# Interface mutants of a minibinder against ERI1 exoribonuclease family member 2

The starting design is a 64-residue minibinder that lays five β-strands across a largely hydrophobic surface of its target, ERI1 exoribonuclease family member 2 from Amniota. All structures and binding outcomes described here are computed predictions, not measurements.

Target sequence: MATKRLARQLGLIRRKSIAPANGNLGRSKSKQLFDYLIVIDFESTCWNDGKHHHSQEIIEFPAVLLNTSTGQIDSEFQAYVQPQEHPILSEFCMELTGIKQAQVDEGVPLKICLSQFCKWIHKIQQQKNIIFATGISEPSASEVKLCAFVTWSAFL

Starting binder: DLSGIYNVMVIRLNFDTEDVELKEFEAEITSEELEGFSASDEDSYIKIELDEDNNLIFIILRKI

The two are predicted to dock like this:
Amino acid sequence: MATKRLARQLGLIRRKSIAPANGNLGRSKSKQLFDYLIVIDFESTCWNDGKHHHSQEIIEFPAVLLNTSTGQIDSEFQAYVQPQEHPILSEFCMELTGIKQAQVDEGVPLKICLSQFCKWIHKIQQQKNIIFATGISEPSASEVKLCAFVTWSAFL
Amino acid sequence: DLSGIYNVMVIRLNFDTEDVELKEFEAEITSEELEGFSASDEDSYIKIELDEDNNLIFIILRKI
């Protein structure tokens, strides 16, 4: 499962490098840009036969809400997506991604997946008092939590 | 050299309206244009952008 894999990988990184400095109360952290990160890692259809197919389609869309101060994953989103043009996964794709045919057969259309993702985003915004950083301005209100979107590979 | 012809997929998702737009096309991409992208696998790159209108934009490149 990509979501479980993503959570495990983030746990390994948290153990090694992103633990906050809890023992220094007066230490300034003006460079602490984000209170949360939404880390996204999705999978797509793929083939290894050199003739390739022309369109890749998303088949899994996992995301996690990472609390940068604690290193904990505070929420998770995951959905399987049913590919439309190539609904039967290649054996290469299943082996590479670990995604089984039954999982994509039970998946939702991409637009439904994205709607579910939006609902998850709205839920965590309300629960954690999050605003998203666009890179234009960074409000530093004491109660509001700043969040950015990143890909798994950029996080590594 | 990473320059070449890529299949480009752009997904734009608006958080306020839940509107989704998906576009696919082929384009020549230079190594300089890949700045800001993260490698997804050997021949694939991804970038995520958020604009001021609450559009989350996924740009996915796969080298042909």

Binder strands 1 and 2 lie along the target helix that carries L114, F117 and C118, and the loop between them reaches target F132 and F149. Strand 3 hydrogen-bonds to target T151 and S153, while strands 4 and 5 cover target I40, F42 and neighbouring aromatic residues. Each mutant is built on, and compared with, the best binder so far, called the template.

## The target helix and its surroundings

L13→Y replaces a strand 1 leucine that rests against target L114, F117 and C118. The mutant is predicted to perform far worse than the template. No reliable binding pose emerges, which suggests that this hydrophobic patch cannot accommodate a larger, hydroxyl-bearing ring.

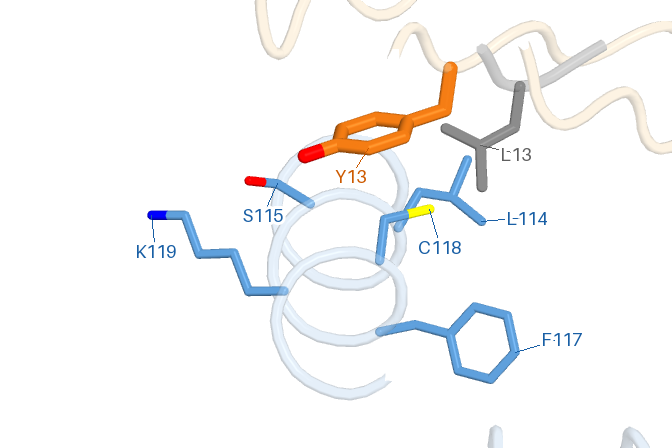
L13→Y beside target L114, F117 and C118, with the old side chain in gray, the new one in orange and target residues in blue. Here and below, any dashes link polar atoms that lie close in one sampled model; the text goes by what most predictions agree on, which may be fewer bonds.

E52→L changes a loop glutamate that only grazes target T134 and I136. With this mutation, predicted binding holds steady, and the template keeps E52. The leucine settles against target T134, but this contact is probably too peripheral to matter.

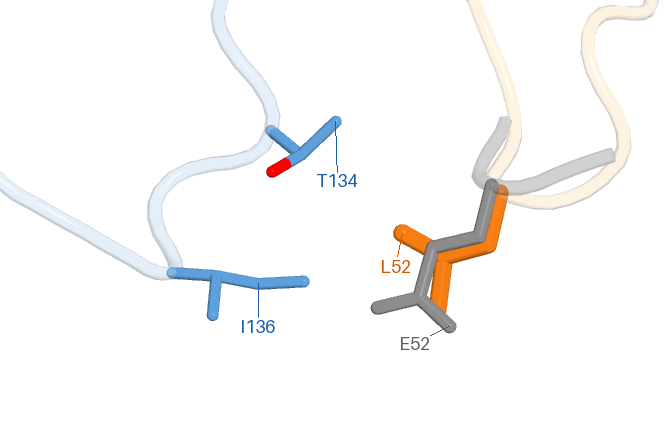
E52→L near target T134 and I136.

L13→W returns to the leucine facing target L114, F117 and C118. The mutant is modelled as a far worse binder than the template, and it cannot be placed with confidence. Since both aromatic replacements fail, bulk is a likelier cause than the tyrosine hydroxyl alone.

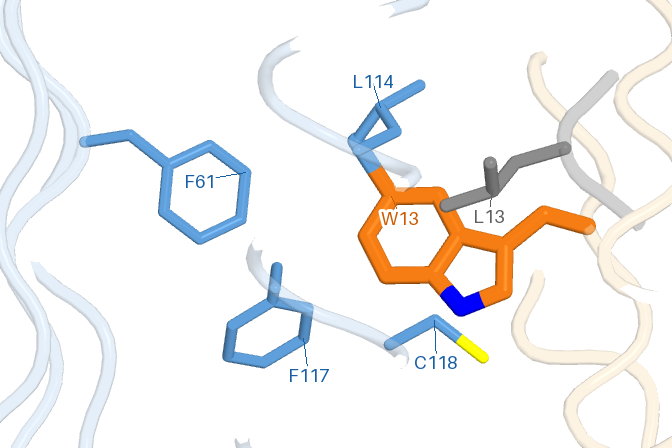
L13→W among target F61, L114, F117 and C118.

E18→W replaces a strand 2 glutamate that touches target C118 and forms a salt bridge with target K119. In silico, it should lower affinity. The tryptophan lies against target K119 and H122 and hydrogen-bonds to the histidine, while binder R62 loses its hydrogen bond to target Q56. The new contacts apparently do not make up for that bond and the missing charge pair.

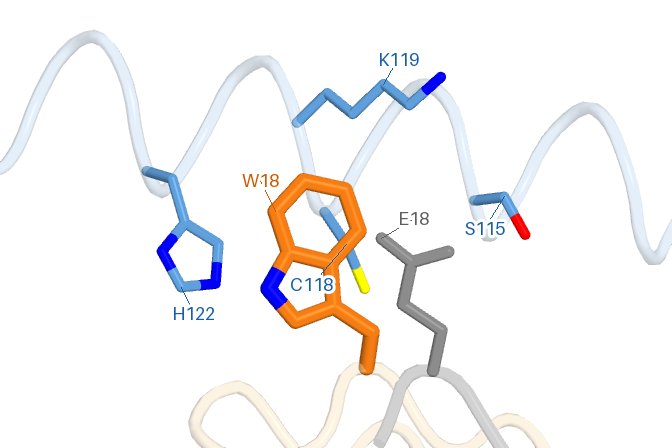
E18→W beside target C118, K119 and H122.

## Strand 5 and the surface beneath it

L56→D puts a carboxylate in place of a strand 5 leucine that contacts target F117 and F149. The prediction flags a possible large loss of affinity. No dependable pose is found, probably because burying a charge between aromatic rings strips away its water without offering a partner.

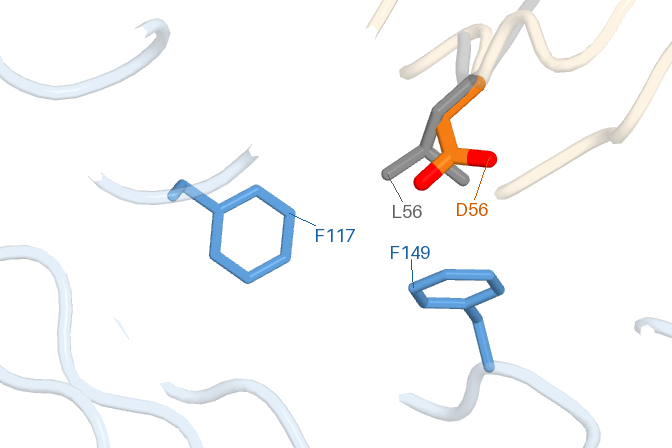
L56→D, laid onto the template's pose, with target F117 and F149.

I60→L moves the branch point of a strand 5 side chain that leans on target F42. The predicted effect on binding is positive, and the mutant becomes the template. Leucine keeps target F42 and also reaches target I58, so branching farther from the backbone seems to fill this site better.

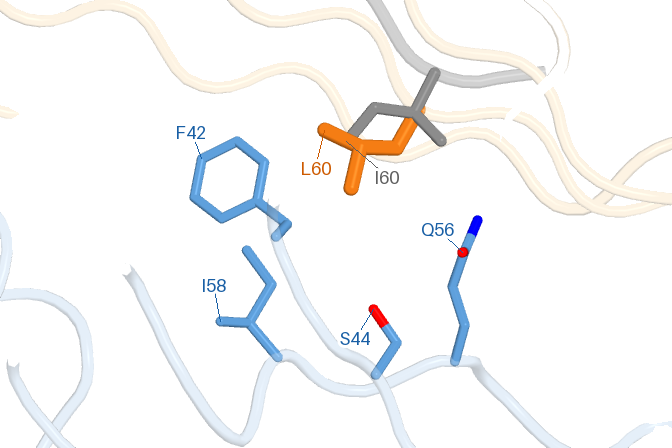
I60→L beside target F42 and I58.

L22→I + L60→M alters a strand 2 leucine that brushes target L110, along with the leucine on target F42 and I58. Against the target, this mutant is predicted to perform better than the template, and both mutations are carried forward. Binder I22 lightly touches target L110 and K111, M60 keeps both partners, and binder L50 gains contact with target F149. Flexible methionine may let the sheet seat more closely, but neither mutation can be credited alone.

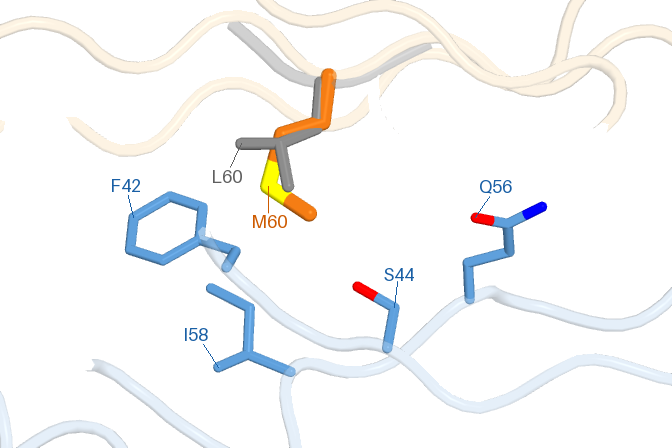
L60→M beside target F42 and I58.

L56→F enlarges the leucine that meets target F117 and F149. With this mutation, predicted binding weakens sharply, and no convincing pose remains. Given the aspartate result, the site appears to demand a particular size and shape as well as hydrophobicity.

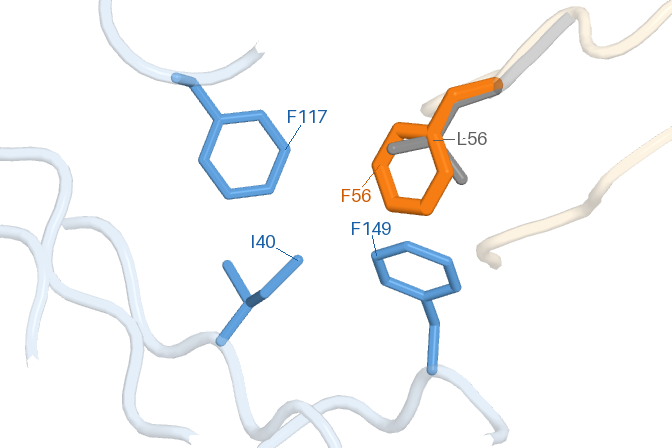
L56→F among target I40, F117 and F149.

R62→T shortens a strand 5 arginine that lies against target Q56. The mutant is expected to be a worse binder than the template. Threonine still touches target Q56 and hydrogen-bonds to it, but binder S38 loses its bond to target T151. The cost may therefore come from a small change in seating elsewhere.

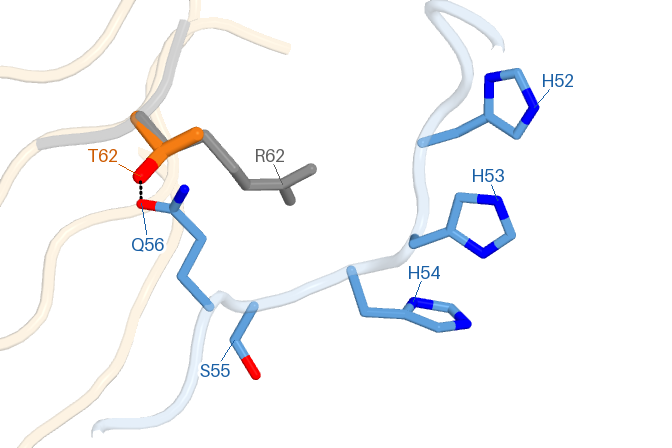
R62→T beside the target segment from H52 to Q56.

F58→W enlarges a strand 5 ring that sits on target I40, F42 and F61. In silico, it should lower affinity greatly. Tryptophan keeps target F42 and F61 but trades target I40 for L114. Binder I11 takes over from L13 on target L114, and the hydrogen bonds from binder E18 to target S115 and binder S38 to target T151 disappear. The larger ring probably disturbs the fit across the sheet.

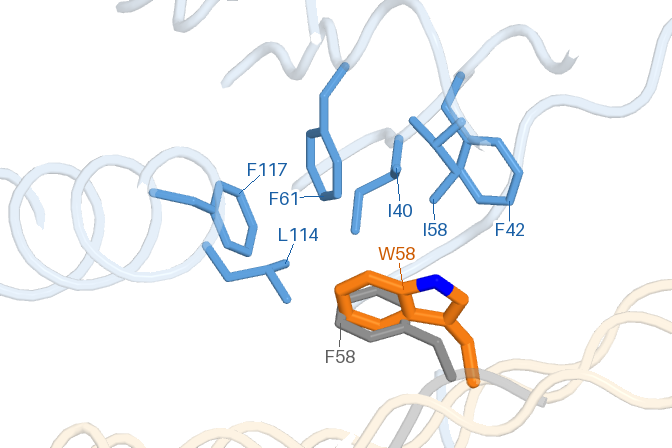
F58→W among target I40, F42, F61 and L114.

## The polar rim

E24→L + S44→Q replaces a strand 2 glutamate that hydrogen-bonds to target S55 and a strand 4 serine with no stable target contact. The prediction flags a possible affinity loss. Binder L24 makes no lasting contact, and Q44 only skims target S44 and Q56. Binder I11 gains contact with target L114 and binder R62 bonds to target Q56, but the lost bond to target S55 may outweigh these gains. The two mutations are not tested separately.

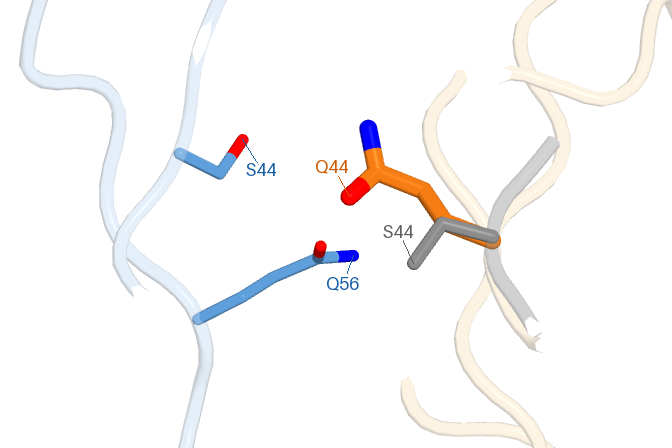
Binder S44→Q near target S44 and Q56.

D41→K reverses the charge of a strand 3 aspartate close to the similarly charged target E43. The computed effect on binding is neutral, so D41 stays. Lysine forms a salt bridge with target E43 and touches target L96. These favorable-looking contacts do not explain the result, although an exposed salt bridge often adds little because water competes for both charges.

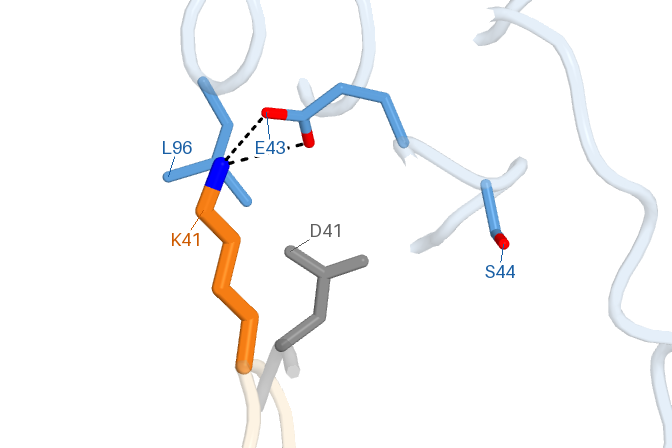
D41→K near target E43, S44 and L96.

R62→S + I64→L changes the arginine on target Q56 and the terminal isoleucine that just reaches target H53. The mutant is predicted to perform worse than the template. Serine hydrogen-bonds to target Q56 and leucine rests on target H53, but binder S38, L50 and L56 lose their links to target T151, F149 and F117, respectively. The resemblance to R62→T points to the shortened arginine, though I64→L may contribute.

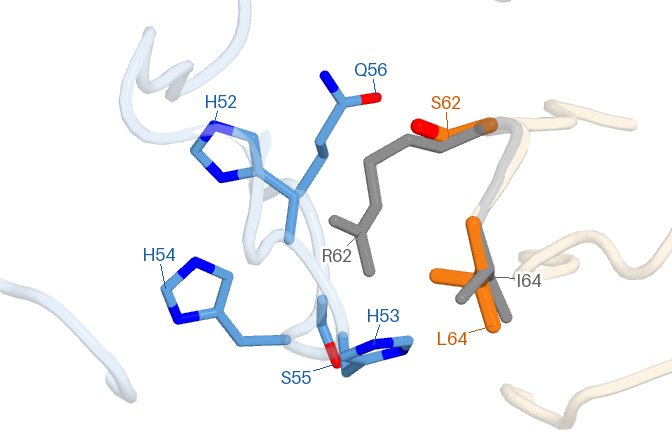
R62→S + I64→L beside the target segment from H52 to Q56.

## Around strand 1 and the loop that follows it

F15→L replaces a loop phenylalanine that contacts target C118, I121, F132 and F149 and has a backbone hydrogen bond with target H122. With this mutation, predicted binding improves, and the mutant becomes the template. Leucine keeps the hydrogen bond and target F132 and F149 but gives up the other contacts, and binder L50 leaves target F149. The contacts do not explain the gain; the smaller side chain may simply fit with less strain.

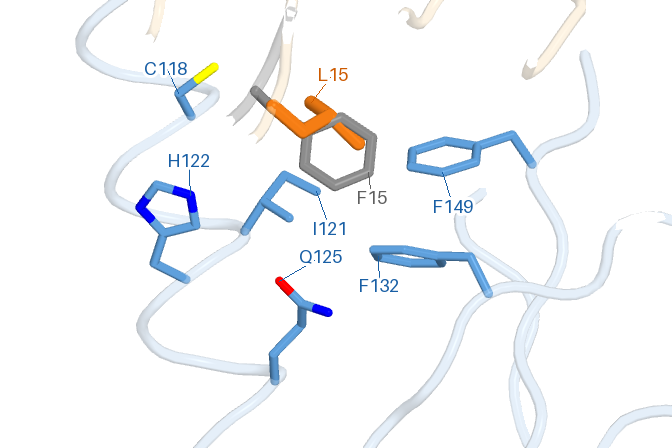
F15→L among target C118, I121, H122, F132 and F149.

N7→H + L56→K changes a strand 1 asparagine at the fringe of target H54, S55 and Q56, together with the strand 5 leucine on target F117 and F149. The mutant is modelled as a far worse binder than the template, with no trustworthy pose. A buried lysine is the likelier cause, in line with L56→D, but the histidine's role is not isolated.

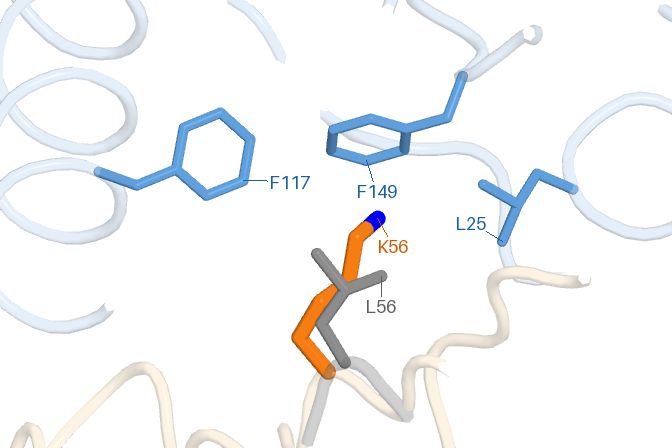
L56→K near target L25, F117 and F149.

L15→A trims the loop leucine that touches target F132 and F149 and has the backbone bond to target H122. In silico, it should lower affinity severely. The binder no longer docks reliably, presumably because a methyl group cannot reach the aromatic pair. Leucine thus seems to strike a balance in size between alanine and phenylalanine.

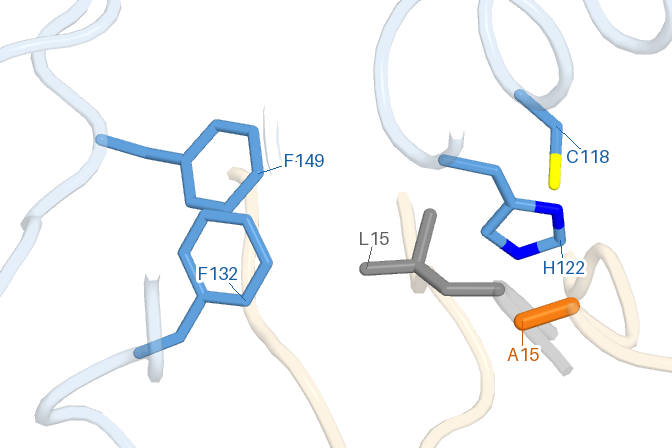
L15→A among target C118, H122, F132 and F149.

D16→N neutralizes a loop aspartate that makes no persistent contact with the target. The prediction flags it as possibly making no difference to affinity, and D16 is retained. Asparagine also finds no steady partner, so the charge here probably matters little.

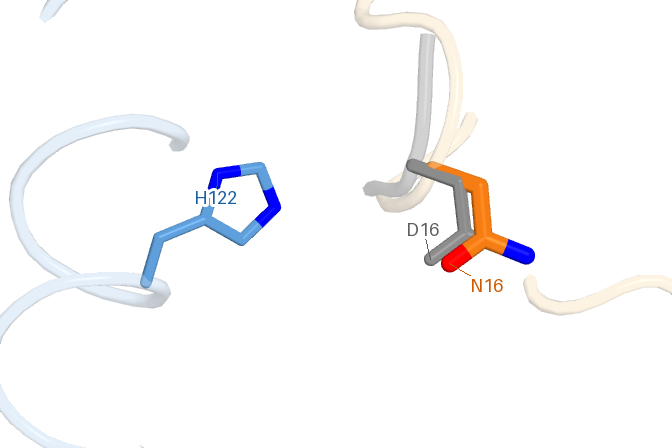
D16→N near target H122.

## Strands 4 and 5

D43→W + L50→M alters a loop aspartate with no stable target contact and a strand 4 leucine resting on target F132. The predicted effect on binding is strongly negative. The pose shifts, the tryptophan finds no steady partner, and the methionine only grazes target F155. Binder M9 and L15 gain target L110 and I121, respectively, and the hydrogen bond of binder E18 moves from target S115 to H122. Binder L13 leaves target L114, and binder S38 loses its bond to target T151. Losing the leucine anchor may let the sheet slide, although either mutation could be responsible.

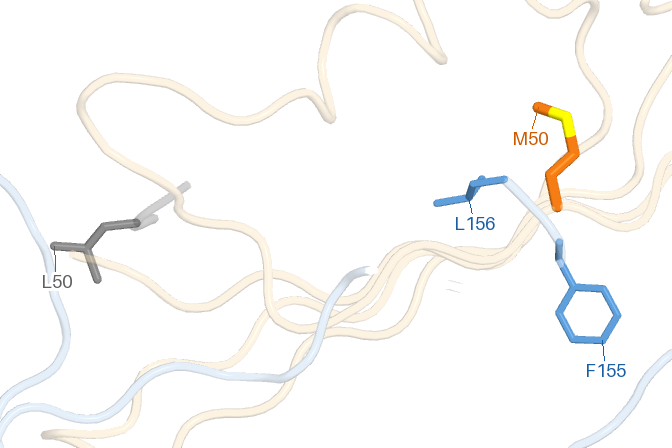
L50→M near target F155 and L156, with the template laid onto the mutant's pose.

M60→Y replaces the strand 5 methionine that lies on target F42 and I58. The mutant is predicted to perform worse than the template. Tyrosine exchanges both contacts for a hydrogen bond to target S44. Binder L13 also leaves target L114, and binder R62 loses its bond to the backbone of target T45. A rigid, polar-tipped ring seems less suited to this site than an aliphatic chain.

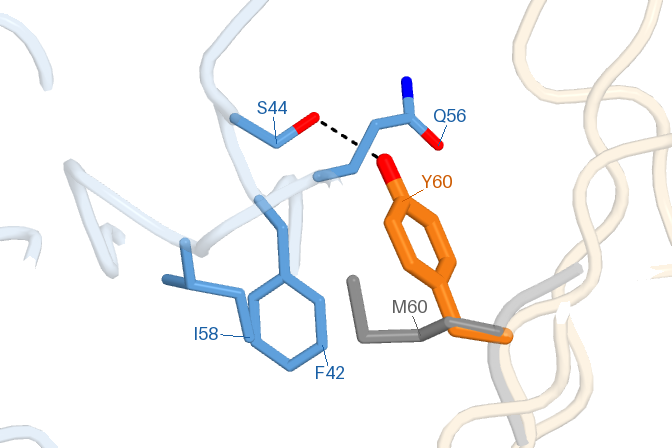
M60→Y among target F42, S44, Q56 and I58.

## The interface as a whole

The best design carries F15→L + L22→I + I60→M. It is predicted to bind far better than the starting design, and its interface is modelled with confidence.

Final binder: DLSGIYNVMVIRLNLDTEDVEIKEFEAEITSEELEGFSASDEDSYIKIELDEDNNLIFIMLRKI

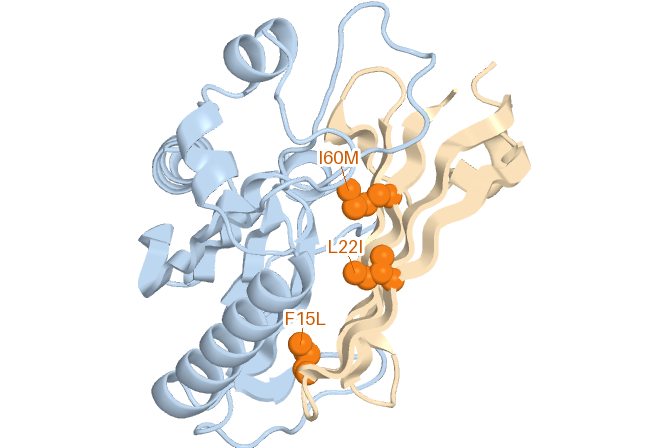
The final complex, with the target in pale blue, the binder in pale orange and the side chains that differ from the start as orange spheres.

The predictions favor a sheet of closely fitted hydrophobic side chains. Leucine is preferred at binder position 13 against the target helix, at 15 against target F132 and F149, and at 56 against target F117 and F149. Position 58 favors phenylalanine over tryptophan on target I40 and F42. Position 60 favors a nonaromatic chain that reaches both target F42 and I58: leucine or, better still in combination with binder I22, methionine. Binder I46, I48 and L50 complete this surface, although none is tested alone.

Around that core, the predictions favor keeping binder E18 paired with target K119, E24 bonded to target S55, and the long R62 against target Q56. The bond from binder S38 to target T151 also seems worth preserving, since several poorer mutants lose it. The changes tried at binder positions 16, 41 and 52 make little predicted difference. The substitutions to avoid are large aromatic rings at 13, 18, 56 and 60, tryptophan at 58, a charge at 56, and short side chains at 15 or 62.